Designing an antibody against a bacterial Hpt domain

The target is an Hpt domain-containing protein from Candidatus Kryptonium thompsoni, and the sequence used may be just one domain of it. The site is mostly helical, with loop residues near the N-terminus and at the end of a helix, and it mixes hydrophobic and charged side chains.

Target sequence: MGDIPADEWKKLIKFFIDTAEEKVNQMKKALETKDLKVIQLYAHQLKGSGEAFGFQEITEISELIEQKCILDSCSDDELCKMIQKLSDTIEKFKSRYIN

Starting antibody Fv: VH: QVQLVQSGAEVKKPGASVKVSCKASGYTFDDLVISWVRQAPGQGLEWMGVIVSPLAQLYAQKLQGRVTMTTDTSTSTAYMELRSLRSDDTAVYYCARIGRMTFDVWGQGTTVTVSS VL: DIQMTQSPSSLSASVGDRVTITCRASEDINNALSWYQQKPGKAPKLLIYASSKLQTGVPSRFSGSGSGTDFTLTISSLQPEDFATYYCQQYFALFTFGQGTKLEIK

The two are predicted to dock like this:
Amino acid sequence: MGDIPADEWKKLIKFFIDTAEEKVNQMKKALETKDLKVIQLYAHQLKGSGEAFGFQEITEISELIEQKCILDSCSDDELCKMIQKLSDTIEKFKSRYIN
Amino acid sequence: QVQLVQSGAEVKKPGASVKVSCKASGYTFDDLVISWVRQAPGQGLEWMGVIVSPLAQLYAQKLQGRVTMTTDTSTSTAYMELRSLRSDDTAVYYCARIGRMTFDVWGQGTTVTVSS
Amino acid sequence: DIQMTQSPSSLSASVGDRVTITCRASEDINNALSWYQQKPGKAPKLLIYASSKLQTGVPSRFSGSGSGTDFTLTISSLQPEDFATYYCQQYFALFTFGQGTKLEIK
């Protein structure tokens, strides 16, 4: 995790984290129906917003998920594990920056 | 590759409002984080505020109450409106995308001239 | 507010010179500092982020250093296209720009 600015940023970080949680929940639901385009879309969005706030781990996992969806190159089990890792990472940052 | 294209120059009278647009092109989706920066003639850069799409904003204290920043995620466009214009609001207005908490992509600038 | 003070305000130098520009923060900002180059009539361009990390596409003659309150931008061998105004910016607590350093041909 890169340098995080002072408490003035908490409002924006909370908004990012809350929406990231919602997007991961949508990705989990989309996996149940193998809707790779929905998973790809949300992964792409989290890659961009993770990059904006310097949450490199979120950006890296999201990029991997996006690329696997574009290439249609991994099993549902592998994709589920990557989405769960993304979810766990978001929760880690939520606990660290929001309580 | 993301590019930011801003609306054209504006000439305004004191007391009017101006709304500047900033359209992202390329494969950029709903999570744009856009900051606005202005530069008066011959002066340095002044940060105005930041918007996290869709609806979280922080504004510079000097401009609180006079500025509104919005986005239209369907068109990947950010807007900055400055109200109750004064002659010292004459400046070039830039939008910039935030990446790694810095301004890594800038629009070309929009000249706003406020004169009586 | 965190104030950023650049030195010098202007500087004259020749092609090939080594140039150093400094930026001081009014309080500890860790490494949350960026440097921008701006040519007349153009938007600023990001050169350095996180005090010392070079933005993609920026020539390696540019380097940054510092942590805490004191930061430097160095150009190791000045080129004709490097004559511009340079700004530091803290991003530790929102954003504040330095007042700029104008680099001119001697």
């Amino acid at each position: 995790m890169g340098d995080i600015p002072a408490d003035e940023w908490k409002k924006l970080i909370k908004f990012f984290i809350d929406t990231a949680e919602e997007k991961v929940n949508q990705m989990k639901k989309a996996l149940e129906t193998k809707d790779l385009k929905v998973i790809q879309l949300y992964a792409h969005q989290l890659k961009g917003s993770g990059e904006a706030f310097g949450f490199q781990e979120i950006t890296e996992i999201s990029e991997l998920i996006e690329q696997k969806c574009i290439l249609d190159s991994c099993s549902d089990d592998e994709l589920c594990k990557m989405i769960q890792k993304l979810s766990d990472t978001i929760e880690k940052f939520k606990s660290r920056y929001i309580n | 590759q993301v590019q930011l294209v801003q609306s054209g120059a504006e000439v305004k009278k004191p007391g009017a409002s101006v709304k500047v647009s900033c359209k992202a092109s390329g494969y950029t989706f709903d999570d744009l984080v856009i900051s606005w920066v202005r530069q008066a003639p011959g002066q340095g850069l002044e940060w105005m505020g930041v918007i996290v799409s869709p609806l979280a904003q922080l504004y510079a204290q000097k401009l609180q109450g006079r500025v509104t920043m919005t986005t239209d995620t369907s068109t990947s466009t950010a807007y900055m409106e400055l109200r109750s214009l004064r002659s010292d609001d004459t400046a070039v207005y830039y939008c910039a995308r935030i990446g790694r908490m810095t301004f890594d992509v800038w629009g070309q600038g929009t000249t706003v001239t406020v004169s009586s | 507010d965190i104030q950023m003070t650049q030195s010098p305000s202007s500087l004259s130098a020749s092609v090939g010179d080594r140039v150093t520009i400094t930026c001081r923060a009014s309080e500890d900002i860790n490494n949350a500092l960026s440097w921008y180059q701006q040519k007349p009539g153009k938007a600023p361009k990001l050169l350095i982020y996180a005090s010392s990390k070079l933005q993609t596409g920026v020539p390696s003659r540019f380097s940054g250093s510092g942590s805490g309150t004191d930061f430097t931008l160095t150009i190791s061998s000045l080129q004709p296209e490097d004559f511009a105004t340079y700004y530091c910016q803290q991003y530790f607590a929102l954003f504040t720009f330095g007042q700029g350093t104008k680099l001119e041909i001697k």

Antibody residues carry the label VH or VL and are numbered sequentially along each chain; residues without a label belong to the target. All structures and binding effects here come from computation, not experiment. Each mutant is made from, and compared with, the running best, which at first is the starting design.

What happens when VH D31→I puts a hydrophobic side chain in CDR-H1?

Prediction: Affinity is essentially unchanged. The aspartate's salt bridge with K23 and hydrogen bond to S49 give way to packing on T19. Neighbouring VH D30 takes over the salt bridge, which may cushion the loss. The replacement is not kept.

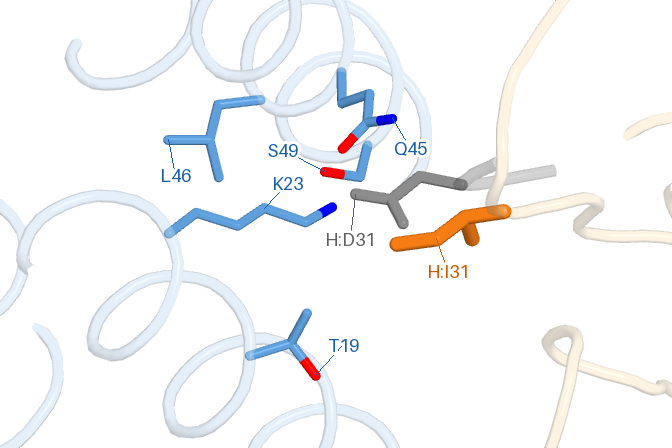
VH D31→I near T19, K23 and S49, with the old side chain gray, the new one orange and target residues blue. In every panel, a dashed line is a polar contact in that particular model; a bond that most other predictions lack is treated as absent in the text.

How does VH P54→Y, an aromatic replacement in CDR-H2, fare?

Prediction: It ranks about the same. Proline rests against F15, whereas tyrosine finds no lasting partner, and VH V52 also loses touch with F15. These losses seem tolerable, but the starting design stays.

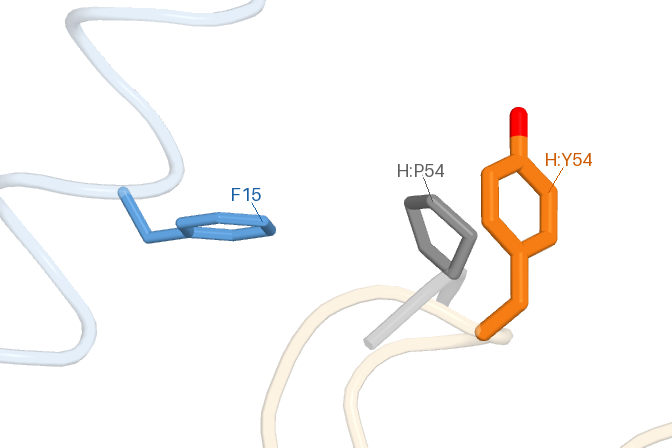
VH P54→Y beside F15.

What about VH L58→Y in CDR-H2 together with VL L94→N in CDR-L3?

Prediction: The net effect is neutral. Tyrosine extends the leucine's contact with L12 to K11, while asparagine keeps E8 but gives up W9. A gain and a loss may cancel, and neither replacement is retained.

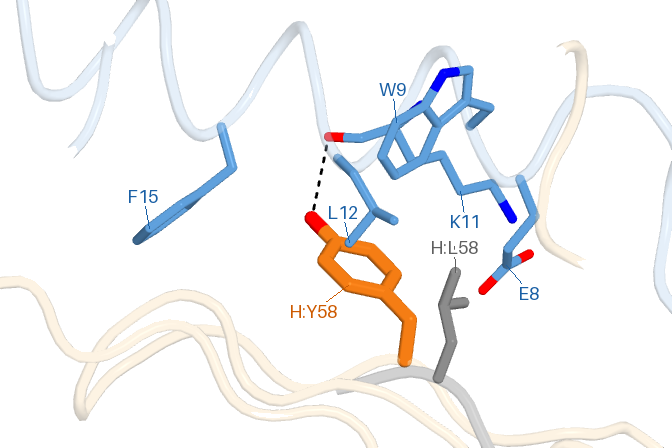
VH L58→Y with E8, W9, K11, L12 and F15.

Does adding a negative charge to CDR-L1 with VL N31→D matter?

Prediction: Affinity holds level. Neither side chain makes steady contact with the target, so the charge probably has little to act on. The running best is unchanged.

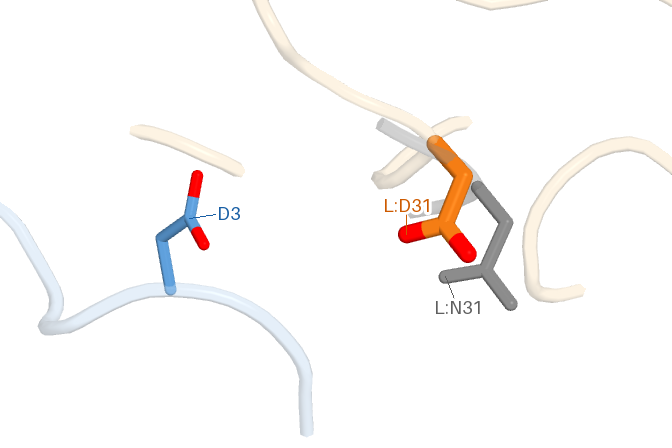
VL N31→D and the target's D3.

What comes of pairing VL F92→Y with VL L94→R in CDR-L3?

Prediction: The mutant is expected to be a stronger binder. Phenylalanine only grazes A6 and W9; with tyrosine there, the backbones of VL Y92 and VL Y91 both hydrogen-bond to W9. Arginine trades the leucine's packing on W9 for a salt bridge with E8. This mutant alone cannot show which replacement helps, and both enter the running best.

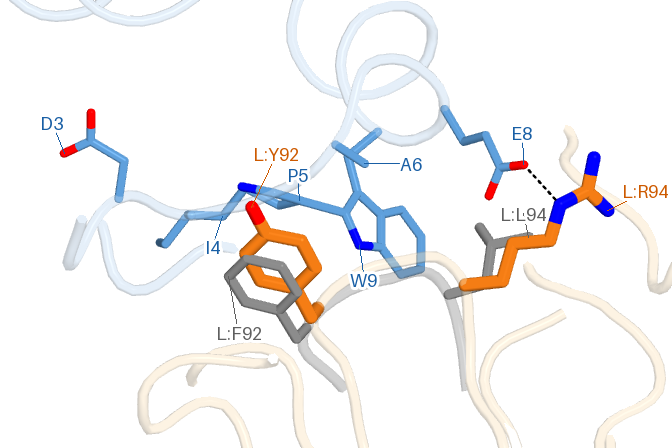
VL F92→Y and VL L94→R with D3 to A6, E8 and W9.

What does the longer side chain of VL A32→M do in CDR-L1?

Prediction: Affinity rises. Alanine has no stable contact, but methionine lies against D3, I4 and P5. Its flexible, nonpolar chain probably buries part of the target's N-terminal loop that alanine cannot reach. It is carried forward.

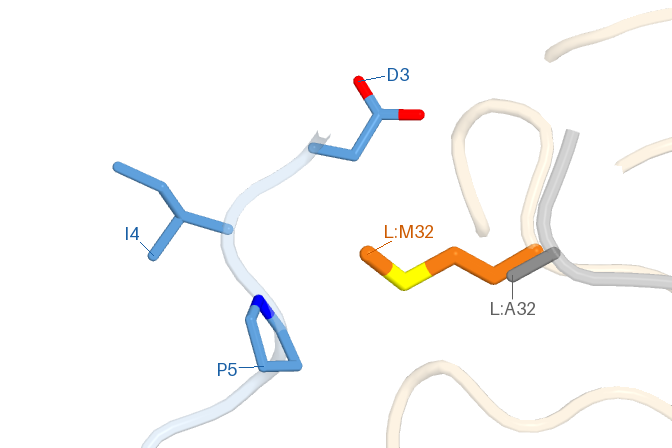
VL A32→M with D3, I4 and P5.

How does the bulky VH V33→W in CDR-H1 compare?

Prediction: It ranks worse. Valine touches A52, and tryptophan adds F53. However, VH P54 leaves F15 and VH R97 loses its salt bridge with E51, suggesting that the large ring shifts the surrounding interface. Valine stays.

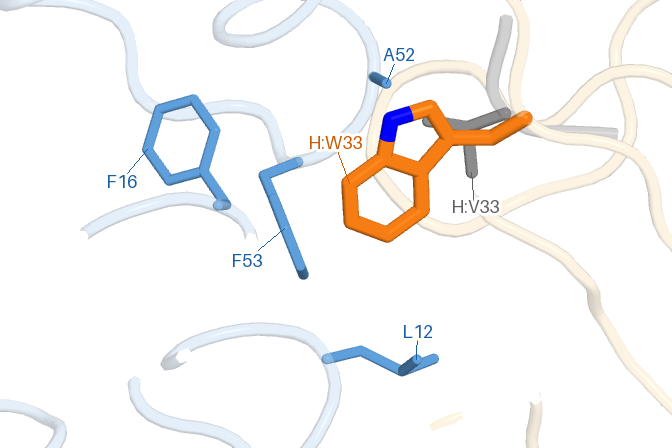
VH V33→W with L12, F16, A52 and F53.

What if VH R100→Q removes a positive charge from CDR-H3?

Prediction: The effect is negative. Both residues form the same backbone hydrogen bonds with E51 and A52, so direct contacts do not explain it. Arginine's charge may help near E51, which also has the acidic VH D104 close by. Arginine remains.

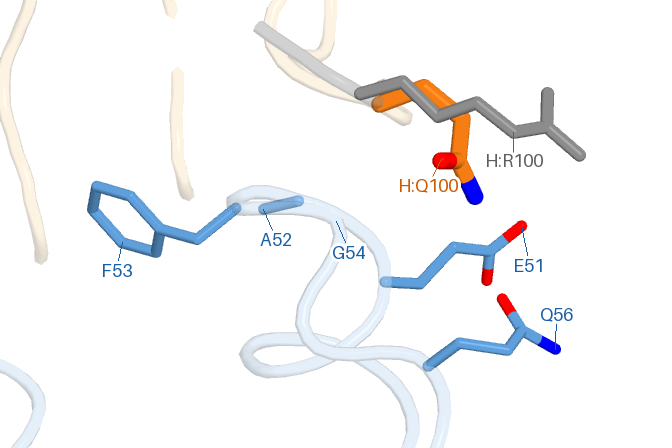
VH R100→Q with E51, A52, F53, G54 and Q56.

How does CDR-L3 respond to VL Y92→N plus VL R94→W?

Prediction: Affinity falls sharply. In the running best, tyrosine sits against P5 and A6, with backbone hydrogen bonds to A6 and W9, and arginine pairs with E8. The mutant cannot be placed reliably on the target, so its contacts are unknown. Either replacement could be responsible, and both are discarded.

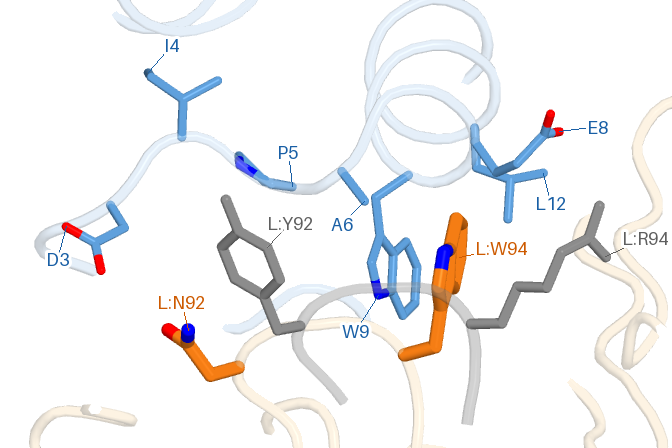
VL Y92→N and VL R94→W with D3 to A6, E8, W9 and L12.

What happens when VL R94→L restores the original CDR-L3 residue?

Prediction: The effect is positive. The salt bridge with E8 goes, but leucine packs against both E8 and W9, and VH M101 gains contact with P5. Covering the tryptophan may be worth more than a charge pair that competes with water. Leucine is kept, and the result suggests that VL F92→Y supplied the earlier paired gain, although the background now differs.

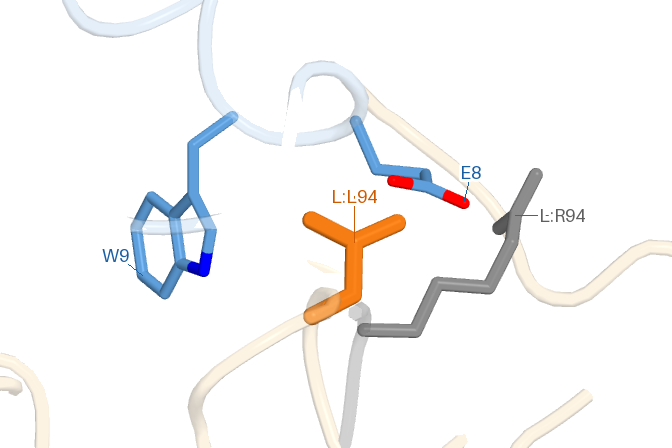
VL R94→L with E8 and W9.

What about the adjacent CDR-L3 replacements VL A93→N and VL L94→M?

Prediction: This is expected to be a much weaker binder. Asparagine settles against A6, which alanine only brushes, while methionine keeps E8 but loses W9. Farther away, VH Q57 loses its backbone hydrogen bond to K11 and VH P54 slips off F15. The interface may be shifting, but neither replacement can be singled out. Both are dropped.

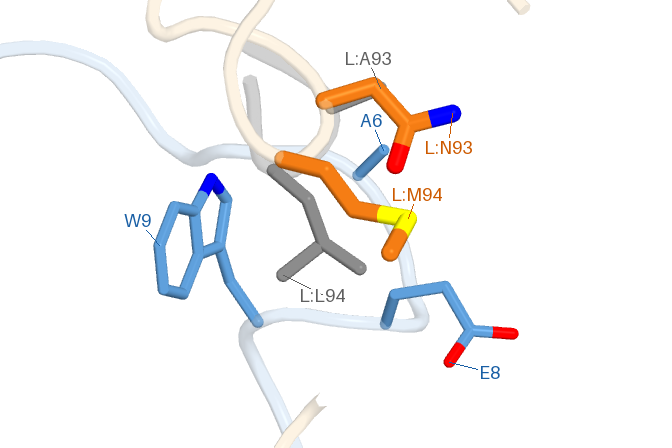
VL A93→N and VL L94→M with A6, E8 and W9.

How do VH Y27→M in CDR-H1 and VH P54→V in CDR-H2 work together?

Prediction: The ranking hardly moves. At VH 27, a faint contact with G48 becomes a faint one with H44. Valine loses the proline's contact with F15, but VH S53 and VH L55 move against that ring and may compensate. The running best stands.

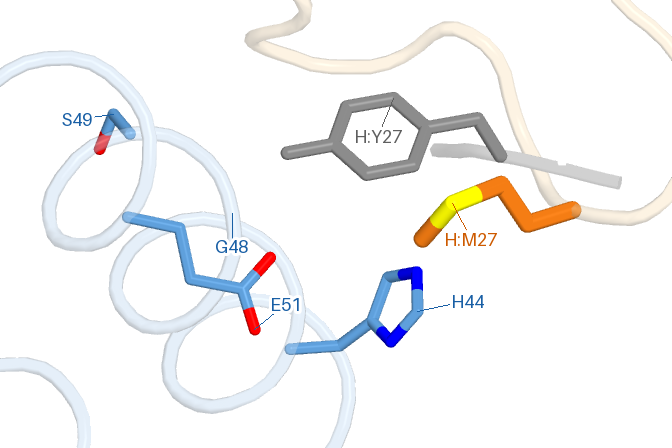
VH Y27→M with H44, G48, S49 and E51.

What does VH I98→M do in CDR-H3?

Prediction: Affinity stays about the same. Isoleucine just reaches A52, whereas methionine lies against W9, A52 and F53. The extra contact brings no clear benefit, perhaps because holding a flexible side chain still has a cost. Isoleucine is retained.

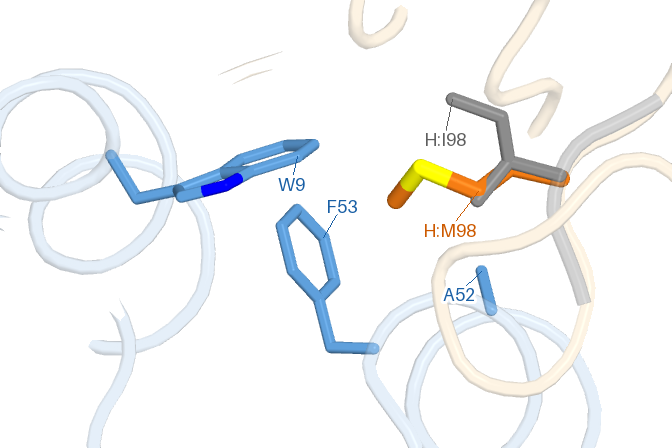
VH I98→M with W9, A52 and F53.

And what does VH I98→R do at the same position?

Prediction: It ranks far worse. No dependable bound structure emerges to compare with isoleucine's light touch on A52. Since methionine is tolerated, the likely difficulty is placing a large charged group beside the hydrophobic W9, A52 and F53. Isoleucine again stays.

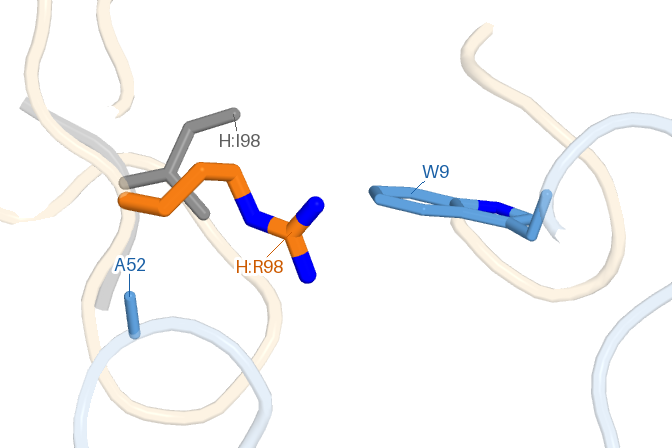
VH I98→R laid onto the earlier design's pose, with W9 and A52.

Does changing only the branching, with VH L58→I in CDR-H2, make a difference?

Prediction: Affinity goes up. Leucine contacts L12, while isoleucine contacts both K11 and L12. Tyrosine reached the same residues without a net gain, though alongside another replacement, so the compact branched shape may matter as well as the reach. This becomes the running best.

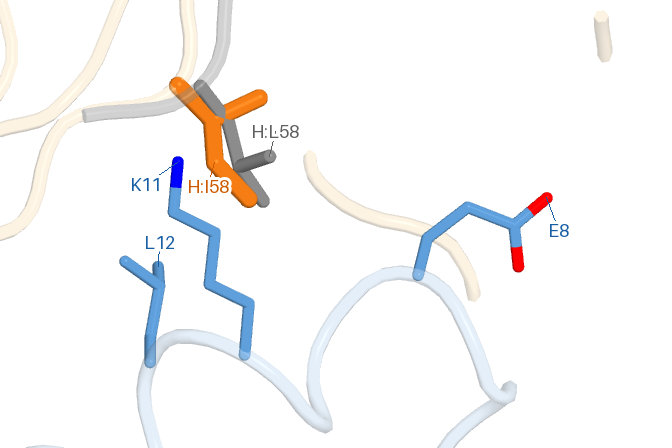
VH L58→I with E8, K11 and L12.

What follows from combining VH I58→R in CDR-H2 with VL F95→G in CDR-L3?

Prediction: The effect is strongly negative. Arginine hydrogen-bonds to the backbone of E8 and keeps L12, but leaves K11. Glycine gives up the phenylalanine's packing on W9, and the backbone hydrogen bonds from VH Q57 to K11 and VL Y92 to W9 disappear. Uncovering W9 is a plausible cause, though arginine may contribute. Neither is kept.

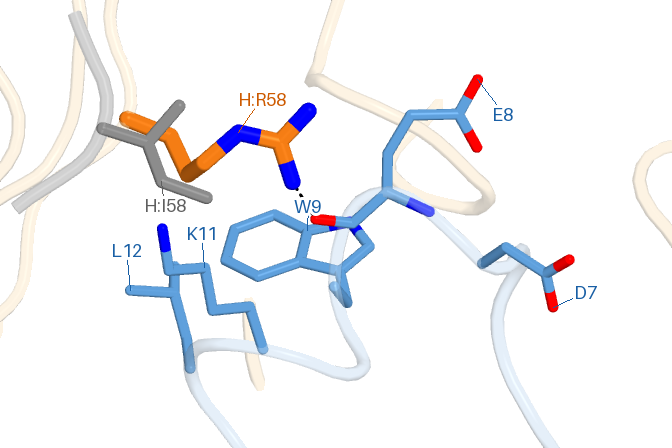
VH I58→R with D7, E8, W9, K11 and L12.

What happens when VH S53→E puts an acidic residue in CDR-H2?

Prediction: Affinity drops steeply. Serine and glutamate both merely skim F15, so the contacts offer no explanation. The larger, charged side chain might disturb the loop's shape. Serine stays.

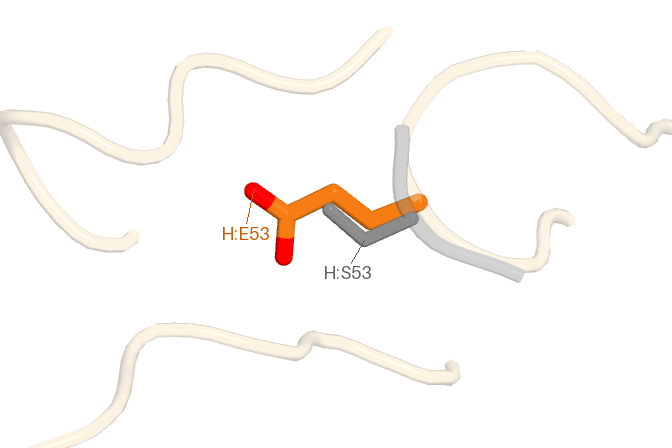
VH S53→E, with no target residue near enough to be drawn.

The best design overall carries VH L58→I, VL A32→M and VL F92→Y. It ranks far better than the start in predicted binding, and its interface is modelled with confidence.

Final sequence: VH: QVQLVQSGAEVKKPGASVKVSCKASGYTFDDLVISWVRQAPGQGLEWMGVIVSPLAQIYAQKLQGRVTMTTDTSTSTAYMELRSLRSDDTAVYYCARIGRMTFDVWGQGTTVTVSS VL: DIQMTQSPSSLSASVGDRVTITCRASEDINNMLSWYQQKPGKAPKLLIYASSKLQTGVPSRFSGSGSGTDFTLTISSLQPEDFATYYCQQYYALFTFGQGTKLEIK

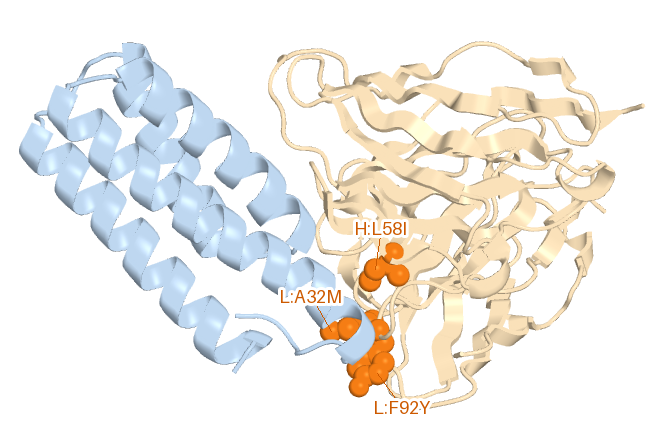
The final complex, with the target pale blue, the antibody pale orange and side chains that differ from the start as orange spheres.

For this target, the predictions favor nonpolar cover around W9 and the N-terminal loop. VL L94, VL F95 and VH M101 surround W9, while the backbones of VL Y91 and VL Y92 hydrogen-bond to it. Tyrosine at VL 92 also covers P5 and A6, and methionine at VL 32 reaches D3 and P5. Along the adjoining helix, the favored choice is isoleucine at VH 58 against K11 and L12, with VH V52, VH P54 and VH A56 around F15, although the proline appears replaceable.

On the polar side, the predictions favor keeping arginine at VH 100, whose backbone binds E51 and A52. VH R97 pairs with E51, and VH F29, VH D30 and VH D31 engage L41, H44, Q45 and K23, with some tolerance at VH 31. Beside A52, they favor a modest hydrophobic residue at VH 33 and an uncharged one such as isoleucine or methionine at VH 98.

The predictions argue against tryptophan at VH 33, arginine at VH 98, glutamate at VH 53, and trading leucine at VL 94 for a salt bridge. Stripping the aromatic rings from VL 92 or VL 95 also looks risky, though each was tested only alongside another replacement.